# Which side chains suit this DB-domain target? A minibinder, one edit at a time

What is the target? It is a protein containing a DB domain, a domain of unknown function, from the nematode order Rhabditida. The sequence shown may be one domain of it.

Target sequence: MIFFILSALVFTSYAQNEIDFDNPGNCGTAGSNWKPCIERKIADQVFGSCCERFVPPECRGLCIYETNAIEARVVLMHTIQPSRCRLYKYLPAVVHCAAQTHDNTECCRANGIAQLGEQCLQMCQPQANPRRFWGVKSLRKDMVVCLAKWDQIMQCHQSGLRARKVPRPTA

Where does the binder sit? It covers a patch built mostly from target helices. I70, V74, L76, M77, I80, L87, V144, V145, L147 and A148 give the patch a greasy character, and Y88 adds an aromatic ring. Charge surrounds them: R73, R86, K89 and K141 are basic, while E71 is acidic. N68, Q81, C85, R86 and L139 lie in loops.

What is the starting point? It is an 81-residue minibinder that meets the target through its first and third helices.

Starting design: DEDEDEDDEEEELEFIILIIKVFLKVDPKEAAKFNKGKKKKEKKRKKNGDGGSKEDYIIELMKILLKVLKKAKEEEKQEQQ

Backbone model:
């Protein structure tokens, strides 16, 4: 009855205020043109730490937010040869670490990733389990075209990173 | 259990070939130059090199792609000047 409506309003306001503290508006949004909130150096450390747990050593060269189109292709090629990473097996784990639990589909749509194929938006979404990618034991062949814009996918994932609420901003 | 997936060497090679084709297609300016001459070379090699290794073919394609990317990187550097 009436007390349900009041409870819903209070929870909604509380959740919005908490979200606003985590989203400064000057970065990581459409209005900021997806400017990263976290600088590349720190972002790469977070990405790499996740990859040490879930990605084999020969594939870890991919665990950087490379946003230059030419350099991204160089990194991908070096991971295949000479590092001999089995990309079809481990790329889902790399994407899991890149996303850091954030859904970056909005950024990827704005940057035209869906034009490569709607399935490519799956690379912009958080993976459910880094050790098991439900529905995919390995990367599907129809996802290969999405690597053409690996740099833009990484840019969107970097733009989705947020500072933690507790450990460092209070210092 | 996981050993059943280790017979995927043919799939891995097909996957790598597909990746190289995607990278060549995405850079149409440079890919058009190489694809034109490459089409003729691939047809000749297919007829003459029946005993060739698929791995050698992939390595050669990667060398070509690396040259294309190095050239694009040099052009980007000149534009920043």
């Amino acid at each position: 009855m009436i007390f349900f409506i009041l409870s819903a309003l209070v929870f909604t306001s509380y959740a919005q205020n908490e979200i606003d503290f985590d989203n400064p508006g000057n970065c990581g949004t459409a209005g900021s043109n997806w400017k990263p909130c976290i600088e590349r150096k720190i972002a790469d450390q977070v990405f790499g730490s996740c990859c040490e747990r879930f990605v084999p050593p020969e594939c870890r060269g991919l665990c950087i937010y490379e946003t230059n189109a030419i350099e991204a292709r160089v990194v991908l090629m070096h991971t295949i040869q000479p590092s001999r990473c089995r990309l079809y097996k481990y790329l889902p784990a790399v994407v899991h670490c890149a996303a850091q639990t954030h859904d970056n589909t909005e950024c990827c749509r704005a940057n035209g990733i869906a034009q490569l194929g709607e399935q490519c938006l799956q690379m912009c979404q958080p993976q459910a389990n880094p050790r098991r990618f439900w529905g995919v034991k390995s990367l599907r062949k129809d996802m290969v075209v999405c690597l053409a814009k690996w740099d833009q996918i990484m840019q969107c994932h970097q733009s989705g990173l947020r500072a933690r609420k507790v450990p460092r901003p209070t210092a | 259990d996981e050993d059943e997936d280790e017979d995927d060497e043919e799939e891995e090679l097909e996957f790598i070939i597909l990746i190289i084709k995607v990278f060549l297609k995405v850079d149409p300016k440079e890919a058009a130059k190489f694809n034109k001459g490459k089409k003729k070379k691939e047809k000749k090699r297919k007829k003459n090199g029946d005993g060739g290794s698929k791995e050698d073919y992939i390595i050669e394609l990667m060398k070509i792609l690396l040259k294309v990317l190095k050239k694009a990187k040099e052009e980007e550097k000149q534009e920043q000047q």

How should the answers be read? Structures and binding outcomes alike are computed from predicted interfaces; nothing here has been measured. Each mutant is compared with the working design, the best one so far, and an edit is carried forward only if it replaces that design.

## 1. F23Y

Evaluate F23Y, on the binder's first helix: better binder, worse binder, or equivalent?

Equivalent, by prediction. F23 sits among the target's R73, L76, M77 and L147. Y23 keeps the first three contacts, and its side chain hydrogen-bonds to the backbone of L147. Nearby, I19 swaps I80 for L76 and V22 loses V145. Tyrosine is still a large aromatic, which probably explains why the added hydroxyl is tolerated. The working design keeps F23.

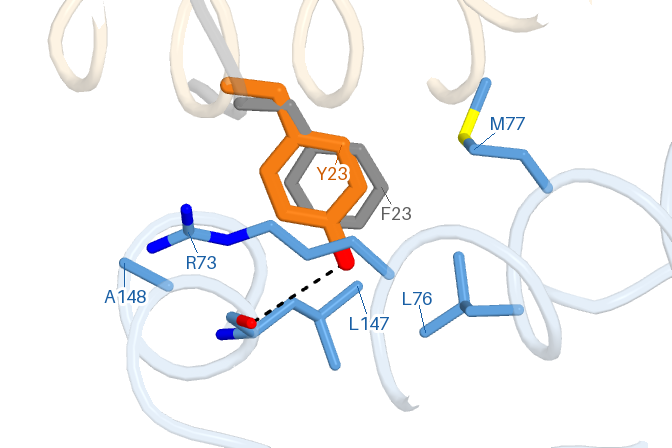
Close-up of F23Y, with the old side chain gray, the new one orange and the target's R73, L76, M77, L147 and A148 blue. These views use one predicted model apiece and draw its polar contacts as dashes; a bond that most other predictions lack is treated as absent in the text.

## 2. E76R

I hope you don't mind my asking, but does E76R, on the third helix, reduce how well the binder holds onto the target?

No, the predicted hold is unaffected. E76 hydrogen-bonds to the target's N68, and R76 has no steady contact in its place. A charged side chain gives way to one of opposite charge and a polar link disappears, yet the prediction hardly moves. That single hydrogen bond therefore seems to carry little weight. E76 stays.

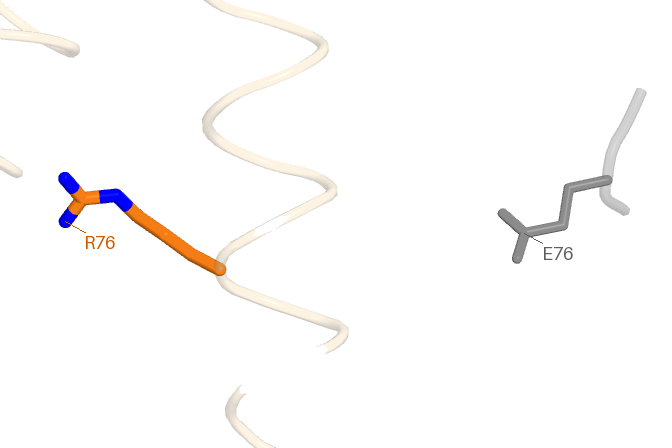
Close-up of E76R, with the old binder laid onto the new pose; no target residue is close enough to be drawn.

## 3. D5I

Does the D5I mutant, edited near the start of the first helix, show enhanced affinity over the working design?

No, its predicted affinity is comparable. D5 has no steady contact with the target in the working design, and I5 manages only a slight touch on R86. Isoleucine brings a greasy side chain but finds almost nothing to bury it against, which may be why nothing is gained. The working design keeps D5.

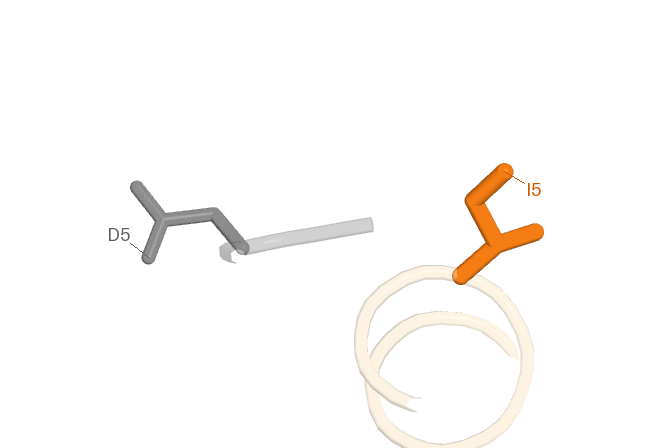
Close-up of D5I, with the old binder laid onto the new pose; no target residue is close enough to be drawn.

## 4. V22Y

For binding to the target, is the V22Y mutant an upgrade or a downgrade?

A downgrade, the model predicts. V22, on the first helix, is a small greasy residue resting against the target's V144, V145 and A148. With Y22 the model cannot settle on a trustworthy arrangement, so there are no new contacts to interpret. A likely reason is size: tyrosine is much bulkier than valine, and this spot may lack room for it. V22 stays.

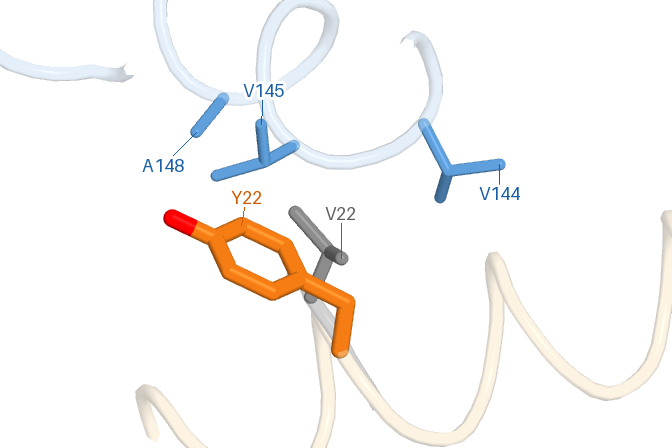
Close-up of V22Y, with the target's V144, V145 and A148 drawn.

## 5. A72L

Evaluate A72L, on the third helix: better binder, worse binder, or equivalent?

Equivalent, by prediction. A72 touches the target's I70, and L72 touches the same residue and no other. Leucine is larger and greasier, but here the extra bulk reaches no new partner, which fits the flat result. The working design keeps A72.

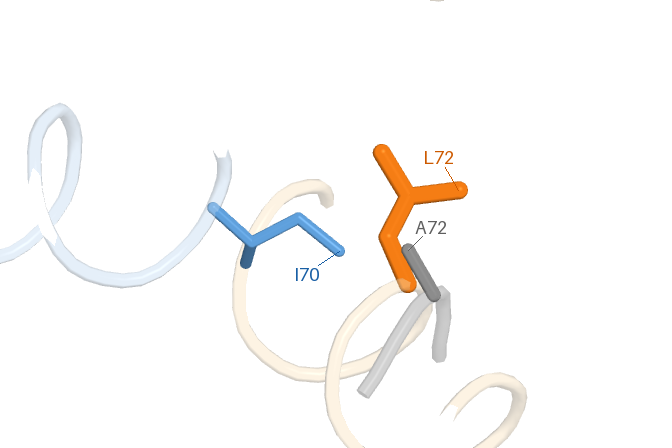
Close-up of A72L, with the target's I70 drawn.

## 6. V22W

I hope you don't mind my asking, but does V22W reduce how well the binder holds onto the target?

Yes, the predicted hold is reduced. The edit falls where V22 meets V144, V145 and A148 of the target. As with tyrosine at this position, the model gives no reliable pose for W22, so its contacts cannot be read. Tryptophan is larger still, and the two results together suggest that big aromatic rings fit poorly here. V22 remains in place.

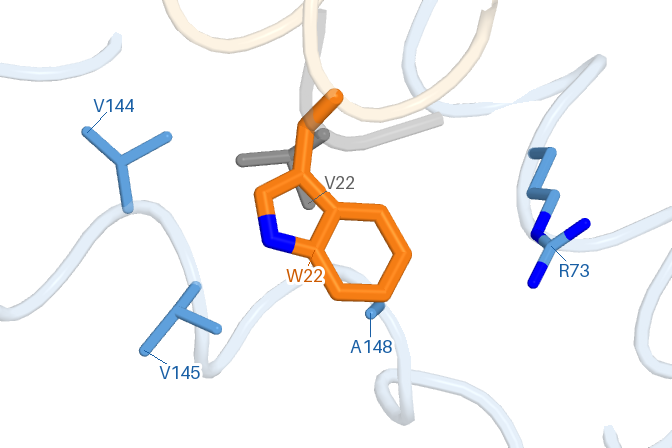
Close-up of V22W, with the target's R73, V144, V145 and A148 drawn.

## 7. I16V

Does the I16V mutant, edited on the first helix, show enhanced affinity over the working design?

No, its predicted affinity is comparable. I16 rests against the target's I80, and V16 does the same. Neighboring I20 picks up a contact with M77. Valine is only slightly smaller than isoleucine and just as nonpolar, so the greasy contact probably survives the trim. The working design keeps I16.

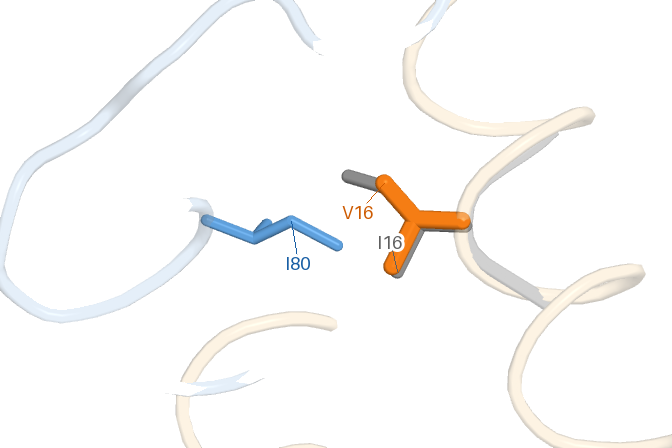
Close-up of I16V, with the target's I80 drawn.

## 8. E6V

For binding to the target, is the E6V mutant an upgrade or a downgrade?

Neither; the model predicts a sideways move. E6 lies near the start of the first helix and has no steady contact with the target, and V6 has none either. The edit removes a negative charge and adds a greasy side chain, but with no partner in reach, neither change seems to matter. E6 stays.

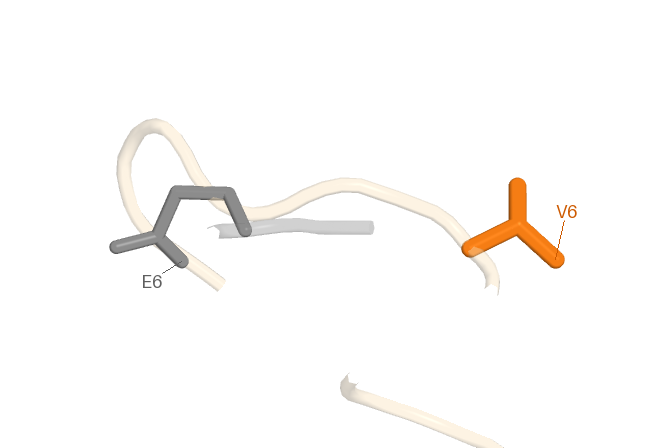
Close-up of E6V, with the old binder laid onto the new pose; no target residue is close enough to be drawn.

## 9. D27G

Evaluate D27G, in the loop after the first helix: better binder, worse binder, or equivalent?

Equivalent, by prediction. Neither D27 nor G27 has a steady contact with the target. The one visible difference is next door, where V26 loses its contact with the target's R73. Since the prediction holds level without it, that contact seems to contribute little. The working design keeps D27.

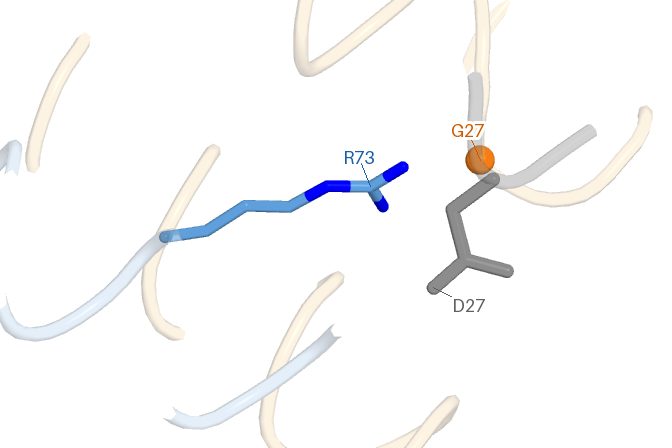
Close-up of D27G, with the target's R73 drawn.

## 10. E11Y

I hope you don't mind my asking, but does E11Y, on the first helix, reduce how well the binder holds onto the target?

No, the predicted hold is unaffected. E11 has no steady contact, whereas Y11 meets the target's Y88, L139 and K141, and its side chain hydrogen-bonds to the backbone of L139. E14 also gains contact with K141, while V26 lets go of R73. So many new contacts might be expected to help, and the contacts alone don't show why they don't. E11 stays.

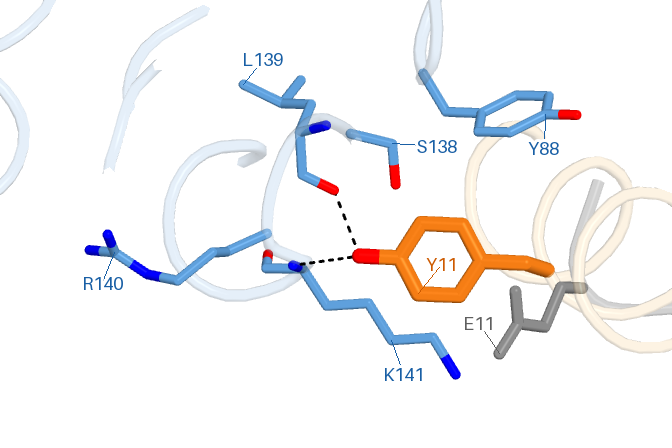
Close-up of E11Y, with the target's Y88, S138, L139, R140 and K141 drawn.

## 11. K73R

Does the K73R mutant, edited on the third helix, show enhanced affinity over the working design?

Yes, its predicted affinity is plainly enhanced. The binder's K73 forms a salt bridge with the target's E71. R73 keeps that salt bridge and also lies against E71. Both side chains are positive, but arginine's charged group is larger, which may let it engage the acid more fully. K73R is carried forward, so the working design now has R73.

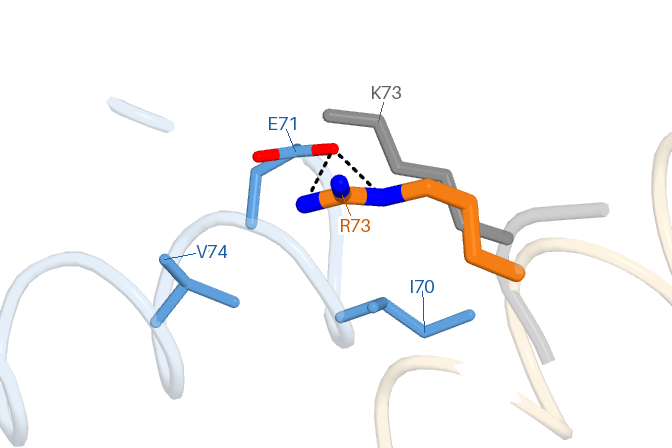
Close-up of K73R, with the target's I70, E71 and V74 drawn.

## 12. V22M

For binding to the target, is the V22M mutant an upgrade or a downgrade?

Neither; the model predicts a sideways move. M22 keeps the contacts with V144, V145 and A148 and adds L147. Elsewhere, E12 gains contact with R86 and L87, and its side chain hydrogen-bonds to the backbone of L87. Methionine is nonpolar and flexible, so it probably adapts where tyrosine and tryptophan do not. The added contacts still bring no predicted gain, and V22 stays.

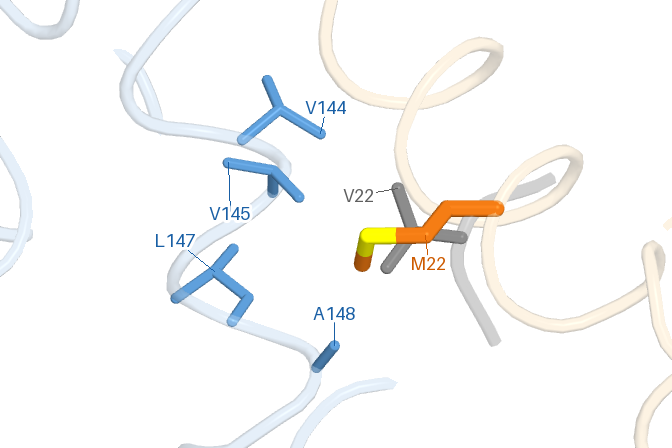
Close-up of V22M, with the target's V144, V145, L147 and A148 drawn.

## 13. F23V

Evaluate F23V: better binder, worse binder, or equivalent?

A far worse binder, by prediction. In the working design F23 lies against the target's R73, L76 and L147. With V23 the model loses confidence in the pose, leaving no contacts to compare. Valine is greasy but much smaller and has no ring. Set beside the level result for tyrosine, this suggests that the spot needs a large aromatic side chain. F23 stays.

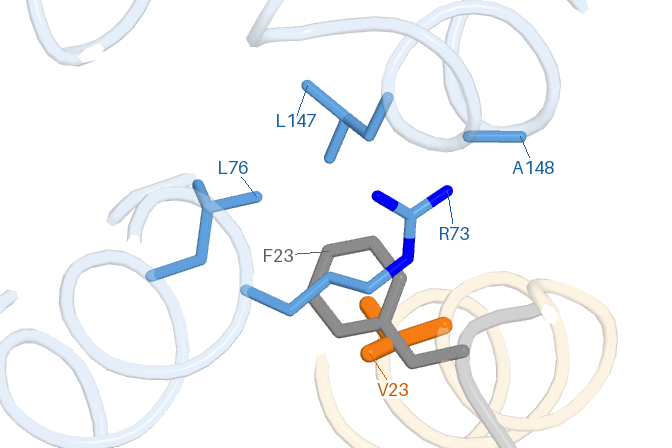
Close-up of F23V, with the target's R73, L76, L147 and A148 drawn.

## 14. L69K

I hope you don't mind my asking, but does L69K, on the third helix, reduce how well the binder holds onto the target?

Yes, the predicted hold is greatly reduced. L69 rests against the target's R73 and V74. With K69 there is no dependable pose to examine. Lysine puts a positive charge where a greasy side chain was, close to a target arginine that is also positive, and that is a plausible cause of the loss. The working design keeps L69.

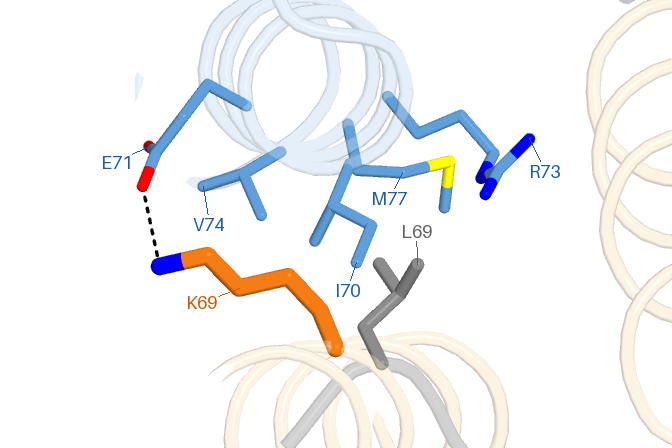
Close-up of L69K, with the target's I70, E71, R73, V74 and M77 drawn.

## 15. L65M

Does the L65M mutant, edited on the third helix, show enhanced affinity over the working design?

Yes, its predicted affinity is greatly enhanced. L65 touches the target's M77, and M65 touches the same residue. The differences lie elsewhere: D8 makes a hydrogen bond to Y88 through its own backbone, E12 meets R86, and L66 meets H78. Methionine's flexibility may suit a methionine partner, but these contacts don't fully explain so large a gain. L65M is carried forward alongside R73.

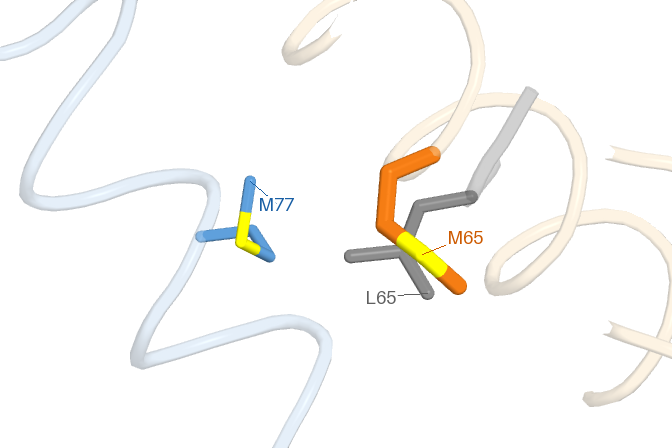
Close-up of L65M, with the target's M77 drawn.

## 16. D1N

For binding to the target, is the D1N mutant an upgrade or a downgrade?

Neither; the model predicts a sideways move. D1 is the binder's first residue, in a loose end with no steady contact, and N1 has none either. The edit removes a negative charge while keeping a similar size, and so far from any partner it has little to act on. D1 stays.

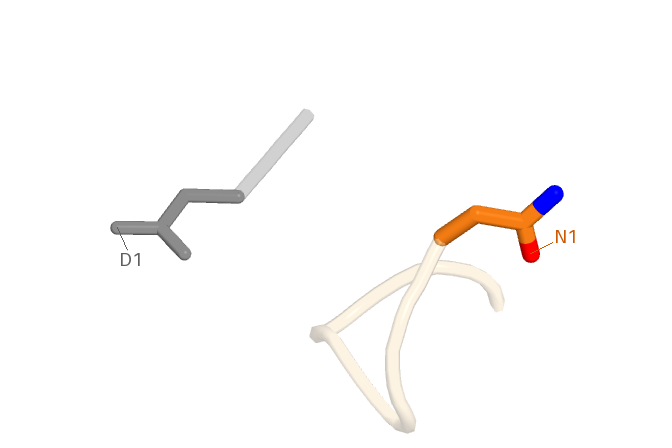
Close-up of D1N, with the old binder laid onto the new pose; no target residue is close enough to be drawn.

## 17. F15A

Evaluate F15A, on the first helix: better binder, worse binder, or equivalent?

A worse binder, by prediction. F15 lies against the target's L87, Y88, L139 and V144, while A15 keeps only a faint touch on Y88. V26 gains a contact with A148, which evidently doesn't make up for the loss. Alanine is probably too small to fill the space the ring leaves. The working design keeps F15.

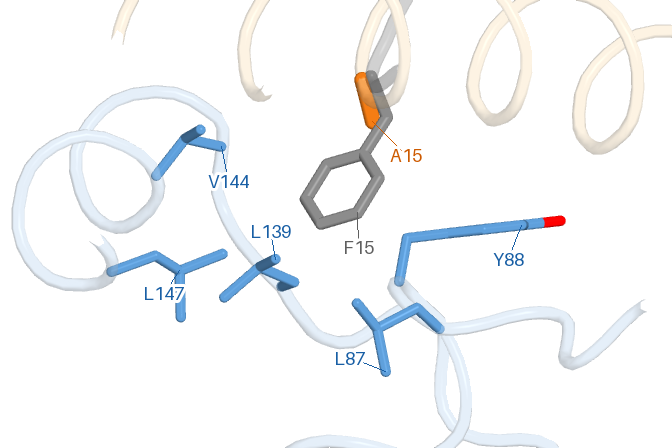
Close-up of F15A, with the target's L87, Y88, L139, V144 and L147 drawn.

## Which design comes out best?

The best is the starting design with K73R + L65M, predicted to bind far better than the start. Its modelled interface is confident, and it includes salt bridges from D5 to R86, D8 to K89, E14 to K141, E30 to the target's R73, and the binder's R73 to E71.

Final design: DEDEDEDDEEEELEFIILIIKVFLKVDPKEAAKFNKGKKKKEKKRKKNGDGGSKEDYIIELMKIMLKVLKKAREEEKQEQQ

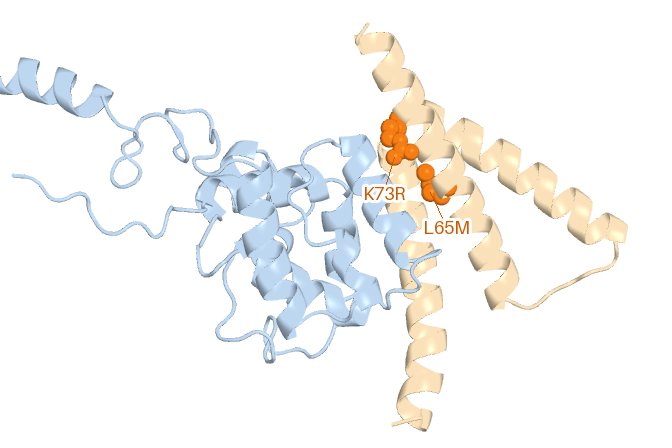
The whole final complex, with the target pale blue, the binder pale orange and the side chains that differ from the start shown as orange spheres.

## What does this target want from a binder?

Above all, the predictions favor greasy side chains of the right size on the first and third helices. Position 23 calls for a large aromatic: phenylalanine and tyrosine rank level, while valine is far worse. Position 15 also favors its phenylalanine over alanine, though no other ring is tried there. Position 22 accepts valine or methionine but not tyrosine or tryptophan, so bulky rings are best avoided against V144, V145 and A148.

What about the third helix? Position 69 favors leucine, and lysine beside the target's R73 is to be avoided. Position 65 favors methionine over leucine against M77, although the reason remains partly open. Position 73 favors a positive charge facing E71, with arginine ahead of lysine.

Where is there freedom? Valine can stand in for isoleucine at 16, and leucine for alanine at 72, without a predicted change. Positions 1, 5, 6, 11, 27 and 76 also tolerate the single edits tried. One caution applies to position 5: D5I is judged before the final design, where D5 pairs with R86, so its neutrality may not carry over.

What is the broader lesson? A new contact is not automatically a predicted gain, as E11Y shows, and a lost one is not always costly, as E76R shows. The predictions favor protecting the well-filled greasy core first, then matching charge at its edge.